Engineer: This site mixes oily and aromatic side chains with charged groups and exposed loop backbone, so a binder has to cover nonpolar surface without stranding the polar groups beside it. The target is a pyridoxamine 5'-phosphate oxidase N-terminal domain-containing protein from Micromonosporaceae.

Its sequence is: MATWTAFAAATPWLASSIRALLHQYGPGMGYLATVRADGGPRVHPVSPIVTDEGLYCFVIDSPKRRDLERDGRYALHAFPAEDSDVEAYVSGRAHPVTSIATVERLVRLHRAAPTVDWRLYELTVESALLHRHEAGAYPTTWRDTSADRNGPTHDSRPRKPFLQLVAA

The starting minibinder, 63 residues long, is: LESGEVFSEPEATDIYALHFGSKEKFRKFVKEHFPDKVEERDGGFYQTARVLGRIIDAYRESQ

Backbone model:
Amino acid sequence: MATWTAFAAATPWLASSIRALLHQYGPGMGYLATVRADGGPRVHPVSPIVTDEGLYCFVIDSPKRRDLERDGRYALHAFPAEDSDVEAYVSGRAHPVTSIATVERLVRLHRAAPTVDWRLYELTVESALLHRHEAGAYPTTWRDTSADRNGPTHDSRPRKPFLQLVAA
Amino acid sequence: LESGEVFSEPEATDIYALHFGSKEKFRKFVKEHFPDKVEERDGGFYQTARVLGRIIDAYRESQ
């Protein structure tokens, strides 16, 4: 599981491009996908924030927050750009932020309304994609290879043979 | 013609609530400062992501 900072260190141009797309309209805007109790998808617009220290999202009391409390898997897609045909997303795991100092800092940066029942999540990066649909361009992809080693906790005798790596 | 980047979604309340505190505060601020930049229908305001970003930035500056 790579923090945003580790992701940015591994692939600075991809990370800076995705950060710019998430903040292309000033405040962060993106579509957050979560996993429902029945395993189905849920998608909602959210206001993420990228800092030098991490990728974060304030999540209000809502079905998507209950999804994340149960299952931290997420995907975050940038809003469409007005002036270019570009797509970008990241996926990974959402973790509640427990550091009071970090929460207070992010509240000041985001100006999250104090009257709203929100929780702050840090979004780690397991995979990322940027695709500019210009003149035969191919997508740029990245995958955290350390995620393949997210512990040998999975049954080594699985019914699934393996996950295929996404080629760039 | 009106599709694409326009959104106003009841389940999109995270953006409105987190930045303004409530949908009512958002609506009041928009009516006062950006009345010609949003379309109101079905109990909600519709705007492009670019317009929404400008409204949020203006609200932050006014606070």

How do the two fit together?

Analyst: Every structure and every change in binding here comes from computation, not measurement. The binder's helix 1 lies across target strands bearing P45, F58 and I60. Helix 3 meets target loops around Y25, P27, M29 and F79. Each step is compared with the baseline, the best design up to that point.

Engineer: What does A17->I, in helix 1, do?

Analyst: It gives a predicted gain and enters the baseline. Alanine rests against target V116, while the larger, branched isoleucine reaches target I60, plausibly covering more nonpolar surface. Its neighbors may contribute too: binder D14 now meets target H44, binder I15 meets target F79, and binder H19 forms a hydrogen bond to the backbone of target H110.

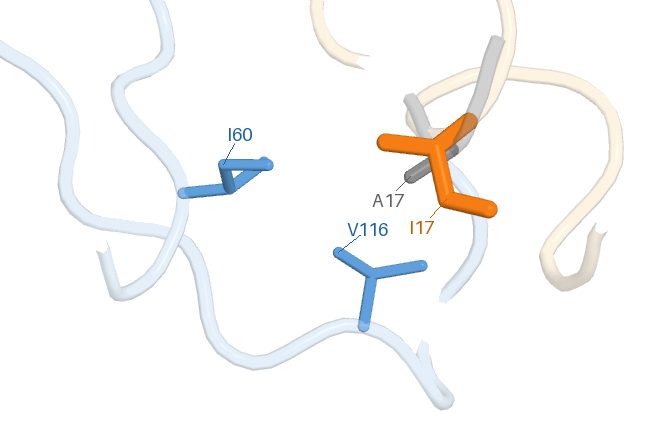
A17->I near target I60 and V116, with the old side chain gray, the new one orange and target residues blue. Here and below, any dashes link polar atoms that lie close in one sampled model; the text goes by what most predictions agree on, which may be fewer bonds.

Engineer: And F20->I, farther along that helix?

Analyst: The score is about level, so phenylalanine stays. Neither side chain holds a lasting contact with the target. Binder H19 and D57 pick up target P27 and G26 respectively, while binder I15 leaves target F79, with no net predicted benefit.

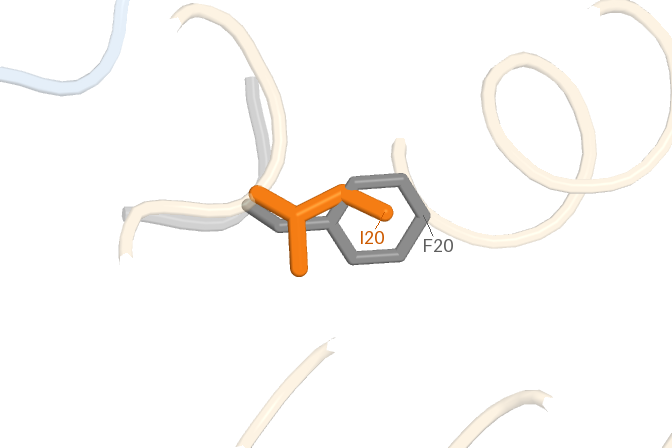
F20->I, with no target residue near enough to draw.

Engineer: How about D14->A + A49->G + D57->K, spanning helices 1 and 3?

Analyst: That is a large predicted loss. In the baseline, binder D14 lies against target H44 and I60 and forms a salt bridge with target K64. Binder A49 sits on target Y25 and F79, and binder D57 only grazes the target. The variant cannot be placed reliably, so its contacts are unknown. Removing a charge pair or loosening a helix with glycine could each hurt, but this step cannot separate the causes.

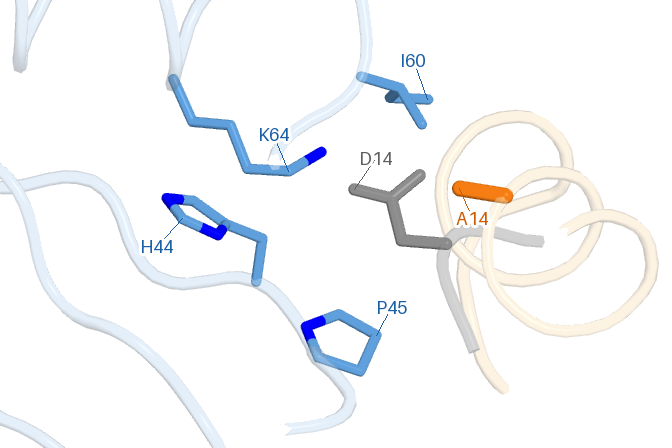
D14->A with target H44, P45, I60 and K64.

Engineer: What happens with L1->W + D14->V + G21->L?

Analyst: The variant is far inferior by the score, and again its placement is uncertain. Binder L1 and G21 are loop residues with little or no target contact in the baseline, while valine removes the carboxylate that pairs with target K64. Replacing a loop glycine might also strain the binder's fold, so no single substitution can take the blame.

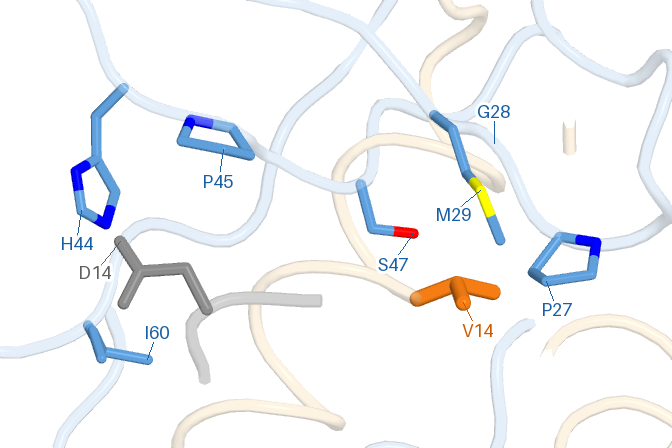
D14->V, with the variant laid onto the earlier design's pose, among target P27, G28, M29, H44, P45, S47 and I60.

Engineer: Within helix 3, what about A49->P + D57->K + R60->Y?

Analyst: They leave the prediction essentially unchanged and are not kept. The binder shifts on the target. Proline retains target F79 and trades target Y25 for Y31 and P80, while lysine takes up Y25. Tyrosine settles on target P27, giving up arginine's hydrogen bonds with target L109 and R111. Helix 1 adds contacts with target P45 and I60, but binder F7 and I15 leave target F79. These exchanges may simply cancel.

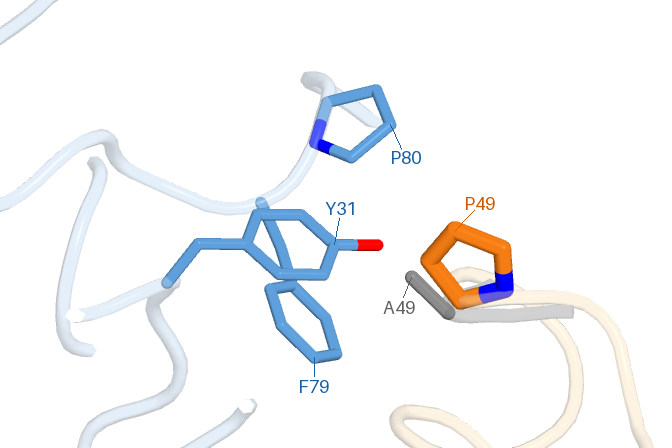
A49->P, with the old binder laid onto the new pose, beside target Y31, F79 and P80.

Engineer: And E5->P + F7->L + R60->H, in a loop, strand 1 and helix 3 respectively?

Analyst: This combination is superior by the score, and all three join the baseline. Glutamate has no stable partner, whereas proline nestles against target Y25, F79 and P80, ring-shaped side chains that suit its nonpolar ring. Leucine keeps target F79 but not Y31, and histidine keeps the packing and backbone hydrogen bond with target R111. Binder R50 gains a hydrogen bond to the backbone of target Q24, while binder H19 loses its bond to target H110. Proline's packing is an appealing explanation, but the credit belongs to the group.

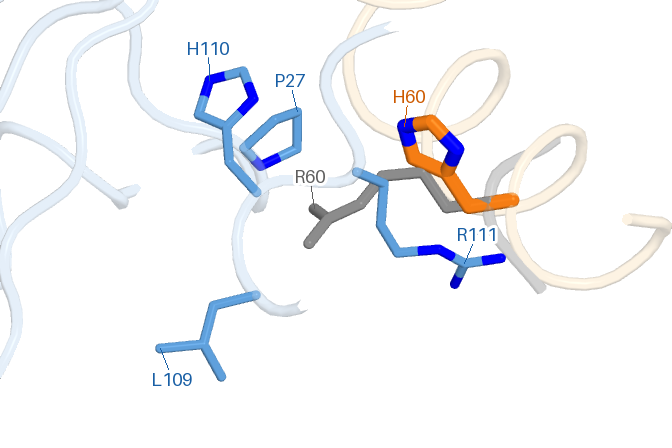
R60->H with target P27, L109, H110 and R111.

Engineer: What does G44->D do in strand 3?

Analyst: It makes no appreciable predicted difference, and glycine remains. Neither residue engages the target. Elsewhere, target E82 gains a hydrogen bond from binder S3 and loses its packing with binder R50.

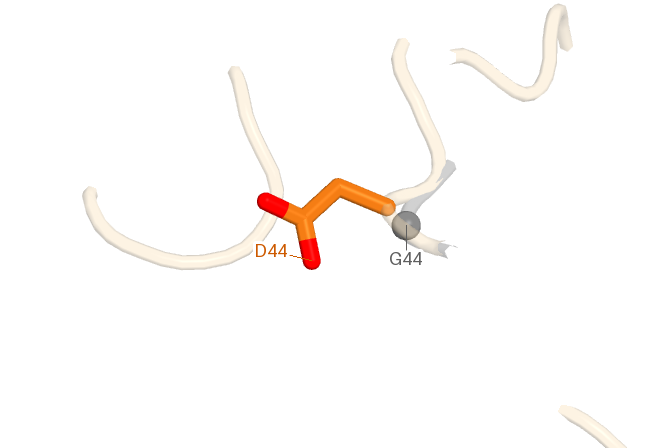
G44->D, with no target residue within drawing range.

Engineer: Back in helix 1, how does L18->K fare?

Analyst: It brings a predicted loss. Leucine sits among target F58, I60, H110, A112 and W118, a largely nonpolar pocket. Lysine keeps target W118 and the backbone-to-backbone hydrogen bond with target A113, but otherwise lies against target S47 and I49. Placing a charge in these surroundings is probably costly. Binder H19 also comes off target H110, and binder H60 loses its backbone bond to target R111.

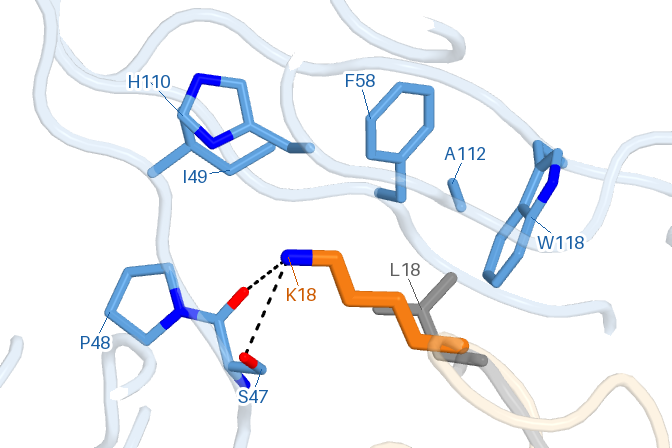
L18->K among target S47, P48, I49, F58, H110, A112 and W118.

Engineer: And L18->S at the same position?

Analyst: That roughly ties with the baseline, which keeps leucine. Serine gives up the pocket packing but forms a hydrogen bond to target H110, and the backbone bond to target A113 survives. Lysine's problem therefore seems to be its charge or length more than the absence of leucine. Binder D14 also moves toward target P45 and loses its salt bridge to target K64, so that bridge is not needed in every modelled arrangement.

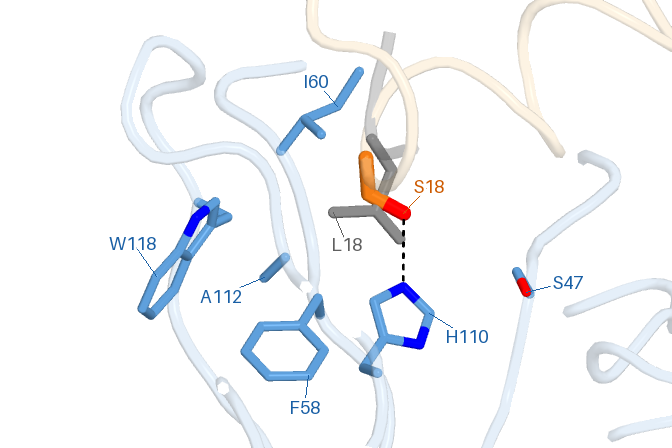
L18->S among target S47, F58, I60, H110, A112 and W118.

Engineer: What about L52->R, in helix 3?

Analyst: The predicted loss is large. Both side chains lie against target M29, so the contacts do not explain it. Arginine may pay heavily for shedding water next to methionine, or it may disturb the binder's own packing, but both ideas are inference.

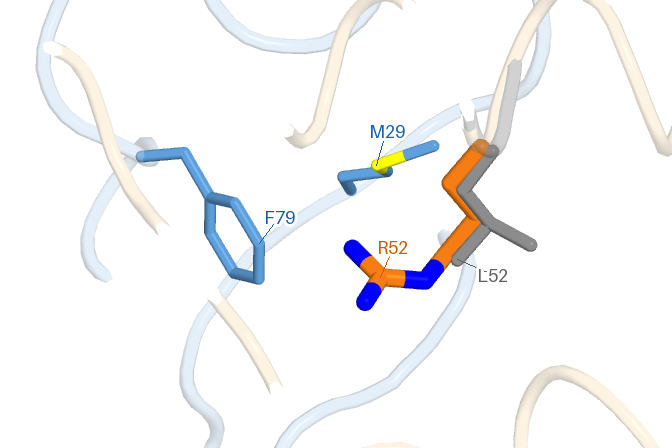
L52->R beside target M29 and F79.

Engineer: How does L18->M compare, in helix 1?

Analyst: It is about even by the score, and leucine stays. Methionine touches less of the pocket, keeping target F58 and H110, and preserves the backbone bond to target A113. That fits a position that tolerates quite different uncharged side chains.

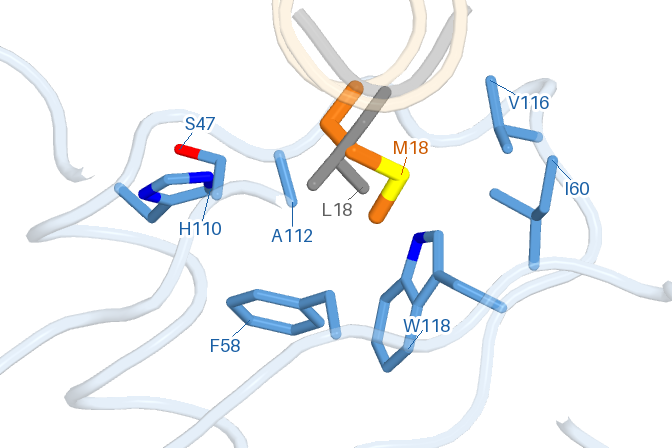
L18->M among target S47, F58, I60, H110, A112, V116 and W118.

Engineer: What does D14->V do on its own?

Analyst: It is inferior by the score. Aspartate rests on target H44 and I60 and pairs with target K64, whereas valine merely brushes target P45 and K64. Binder I17 also loses target I60. The cost probably reflects lost packing and charge pairing with little to replace them. It is smaller than the loss with L1->W + D14->V + G21->L, suggesting that the loop substitutions add harm there.

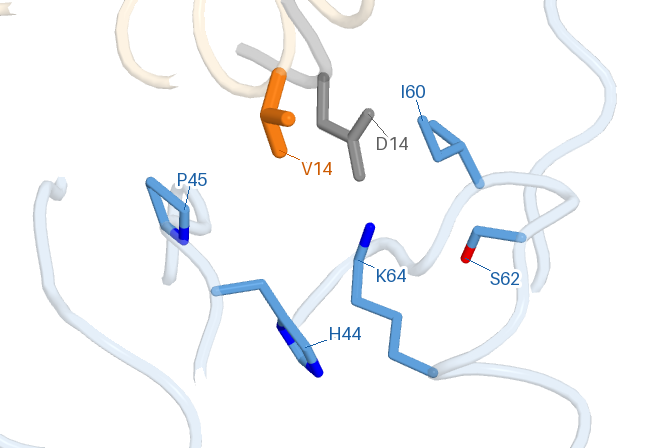
D14->V with target H44, P45, I60, S62 and K64.

Engineer: What about F20->I in helix 1, on the present baseline?

Analyst: Here it yields a predicted gain and is carried forward. Either side chain only skims target A113, so the effect looks indirect: binder H19 settles against target P27 and regains its hydrogen bond to the backbone of target H110. The earlier baseline, where this substitution is neutral, already has that bond. Isoleucine may help only when there is a bond to restore.

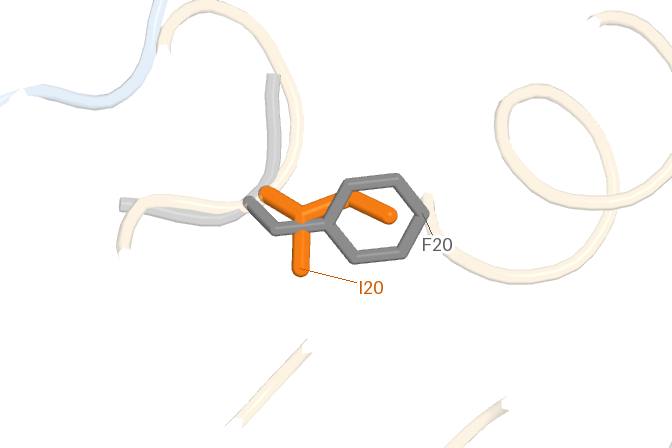
F20->I, with no target residue close enough to appear.

Engineer: And I56->V, in helix 3?

Analyst: The prediction hardly moves, so isoleucine is retained. Valine is shorter by a carbon but still reaches target P27, which apparently suffices, although binder I15 slips off target P45.

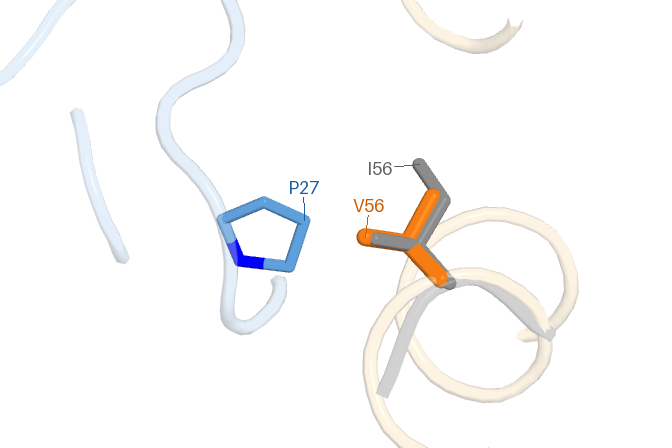
I56->V beside target P27.

Engineer: What does T13->R do in helix 1?

Analyst: There is neither a predicted gain nor a loss, and the baseline stands. Threonine has no regular target partner, and arginine only grazes target I60. Binder L18 picks up contact with that same residue, to no evident advantage.

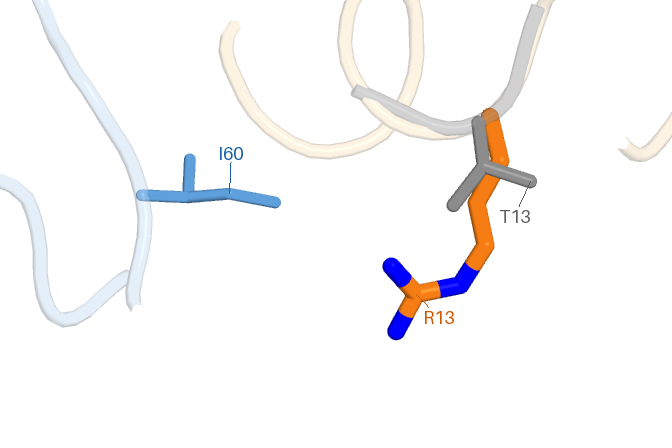
T13->R near target I60.

Engineer: How about E2->S, in the loop at the start of the chain?

Analyst: It scores much the same and is not adopted. Neither residue holds on to the target, so this negative charge seems to matter little to the interface.

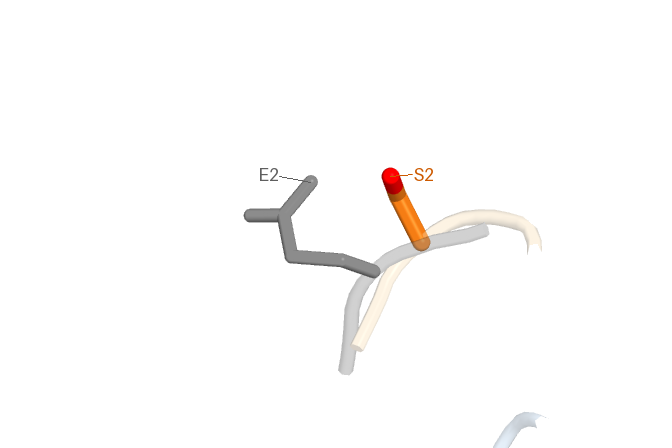
E2->S, with no target residue near enough to show.

Engineer: And D57->K alone, in helix 3?

Analyst: The charge reversal is neutral by the score, so aspartate stays. It lightly touches target G26 and P27, while lysine finds no lasting partner. This suggests that the large predicted loss with D14->A + A49->G + D57->K comes from one or both of the other substitutions, or from the combination.

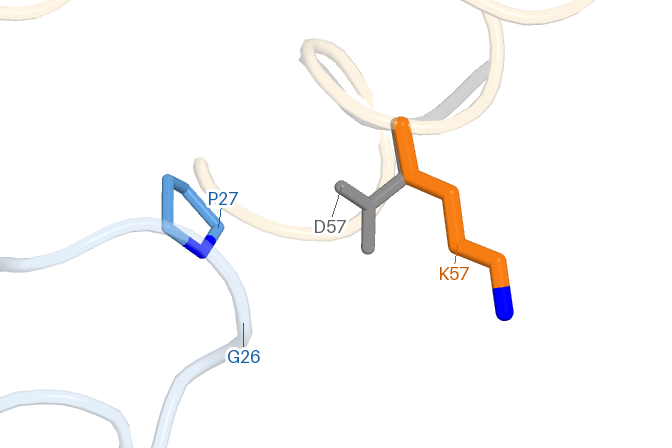
D57->K near target G26 and P27.

Engineer: What happens with L1->F, at the binder's amino terminus?

Analyst: Predicted binding is about the same, and leucine remains. Its faint contact with target E82 disappears, and the aromatic ring finds no steady resting place on the target.

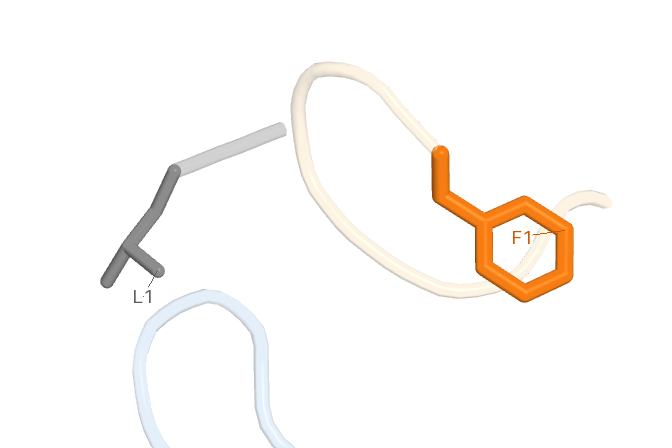
L1->F, with the old binder laid onto the new pose and no target residue close enough to draw.

Engineer: And H60->W, in helix 3?

Analyst: It comes out level with the baseline, which keeps histidine. Tryptophan still leans on target R111 but lacks histidine's hydrogen bonds with it. Binder H19 gains a bond to the backbone of that same arginine, which may compensate.

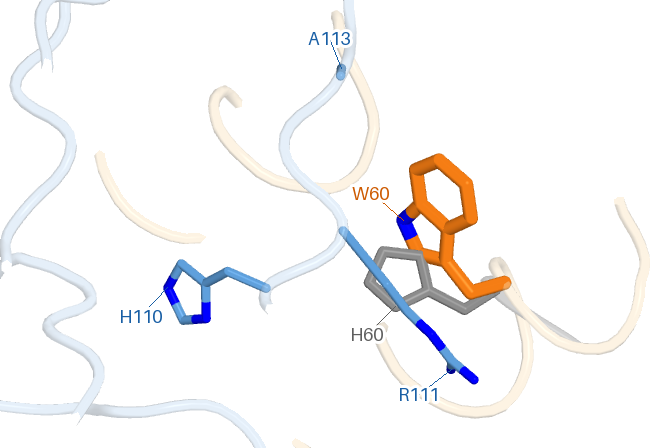
H60->W with target H110, R111 and A113.

Engineer: Which design ranks highest overall?

Analyst: The one carrying E5->P + F7->L + A17->I + F20->I + R60->H. It is far superior to the start by the score, and its interface is predicted with confidence.

Its sequence is: LESGPVLSEPEATDIYILHIGSKEKFRKFVKEHFPDKVEERDGGFYQTARVLGRIIDAYHESQ

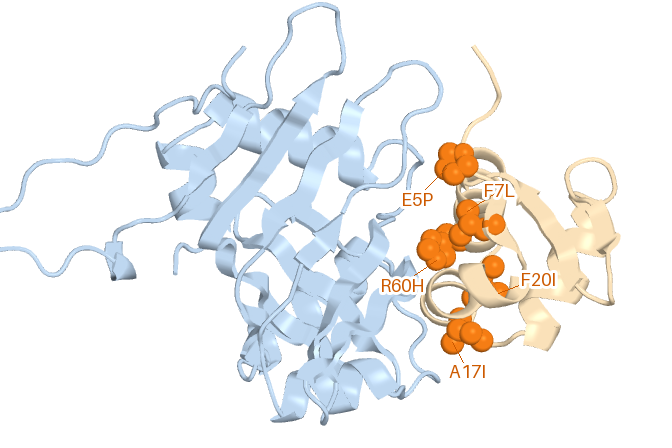
The whole final complex, with the target pale blue, the binder pale orange and side chains that differ from the start as orange spheres.

Engineer: So what does this target want from a binder?

Analyst: The predictions favor nonpolar packing interspersed with well-placed polar groups. On binder helix 1, that means aspartate at 14 beside target H44 and K64, isoleucine at 17 against target I60 and V116, and an uncharged residue at 18, whose backbone bonds to target A113. Leucine, methionine and serine all serve there. Binder I15 covers target P45 and V46, and binder H19 bonds to target S47 and H110, though neither position is varied. Isoleucine at binder position 20 seems to help indirectly, depending on the rest of the design.

Around target Y25, F79 and P80, the favored design uses compact nonpolar side chains, binder P5, L7 and A49, with P5 and L7 supported only as a group with binder H60. On helix 3, R50 pairs with target E82, leucine at 52 meets target M29, isoleucine or valine at 56 covers target P27, and histidine or tryptophan at 60 rests on target R111. The single substitutions at binder positions 1, 2, 13, 44 and 57 offer little. The predictions argue against valine at 14, lysine at 18 and, most strongly among single substitutions, arginine at 52.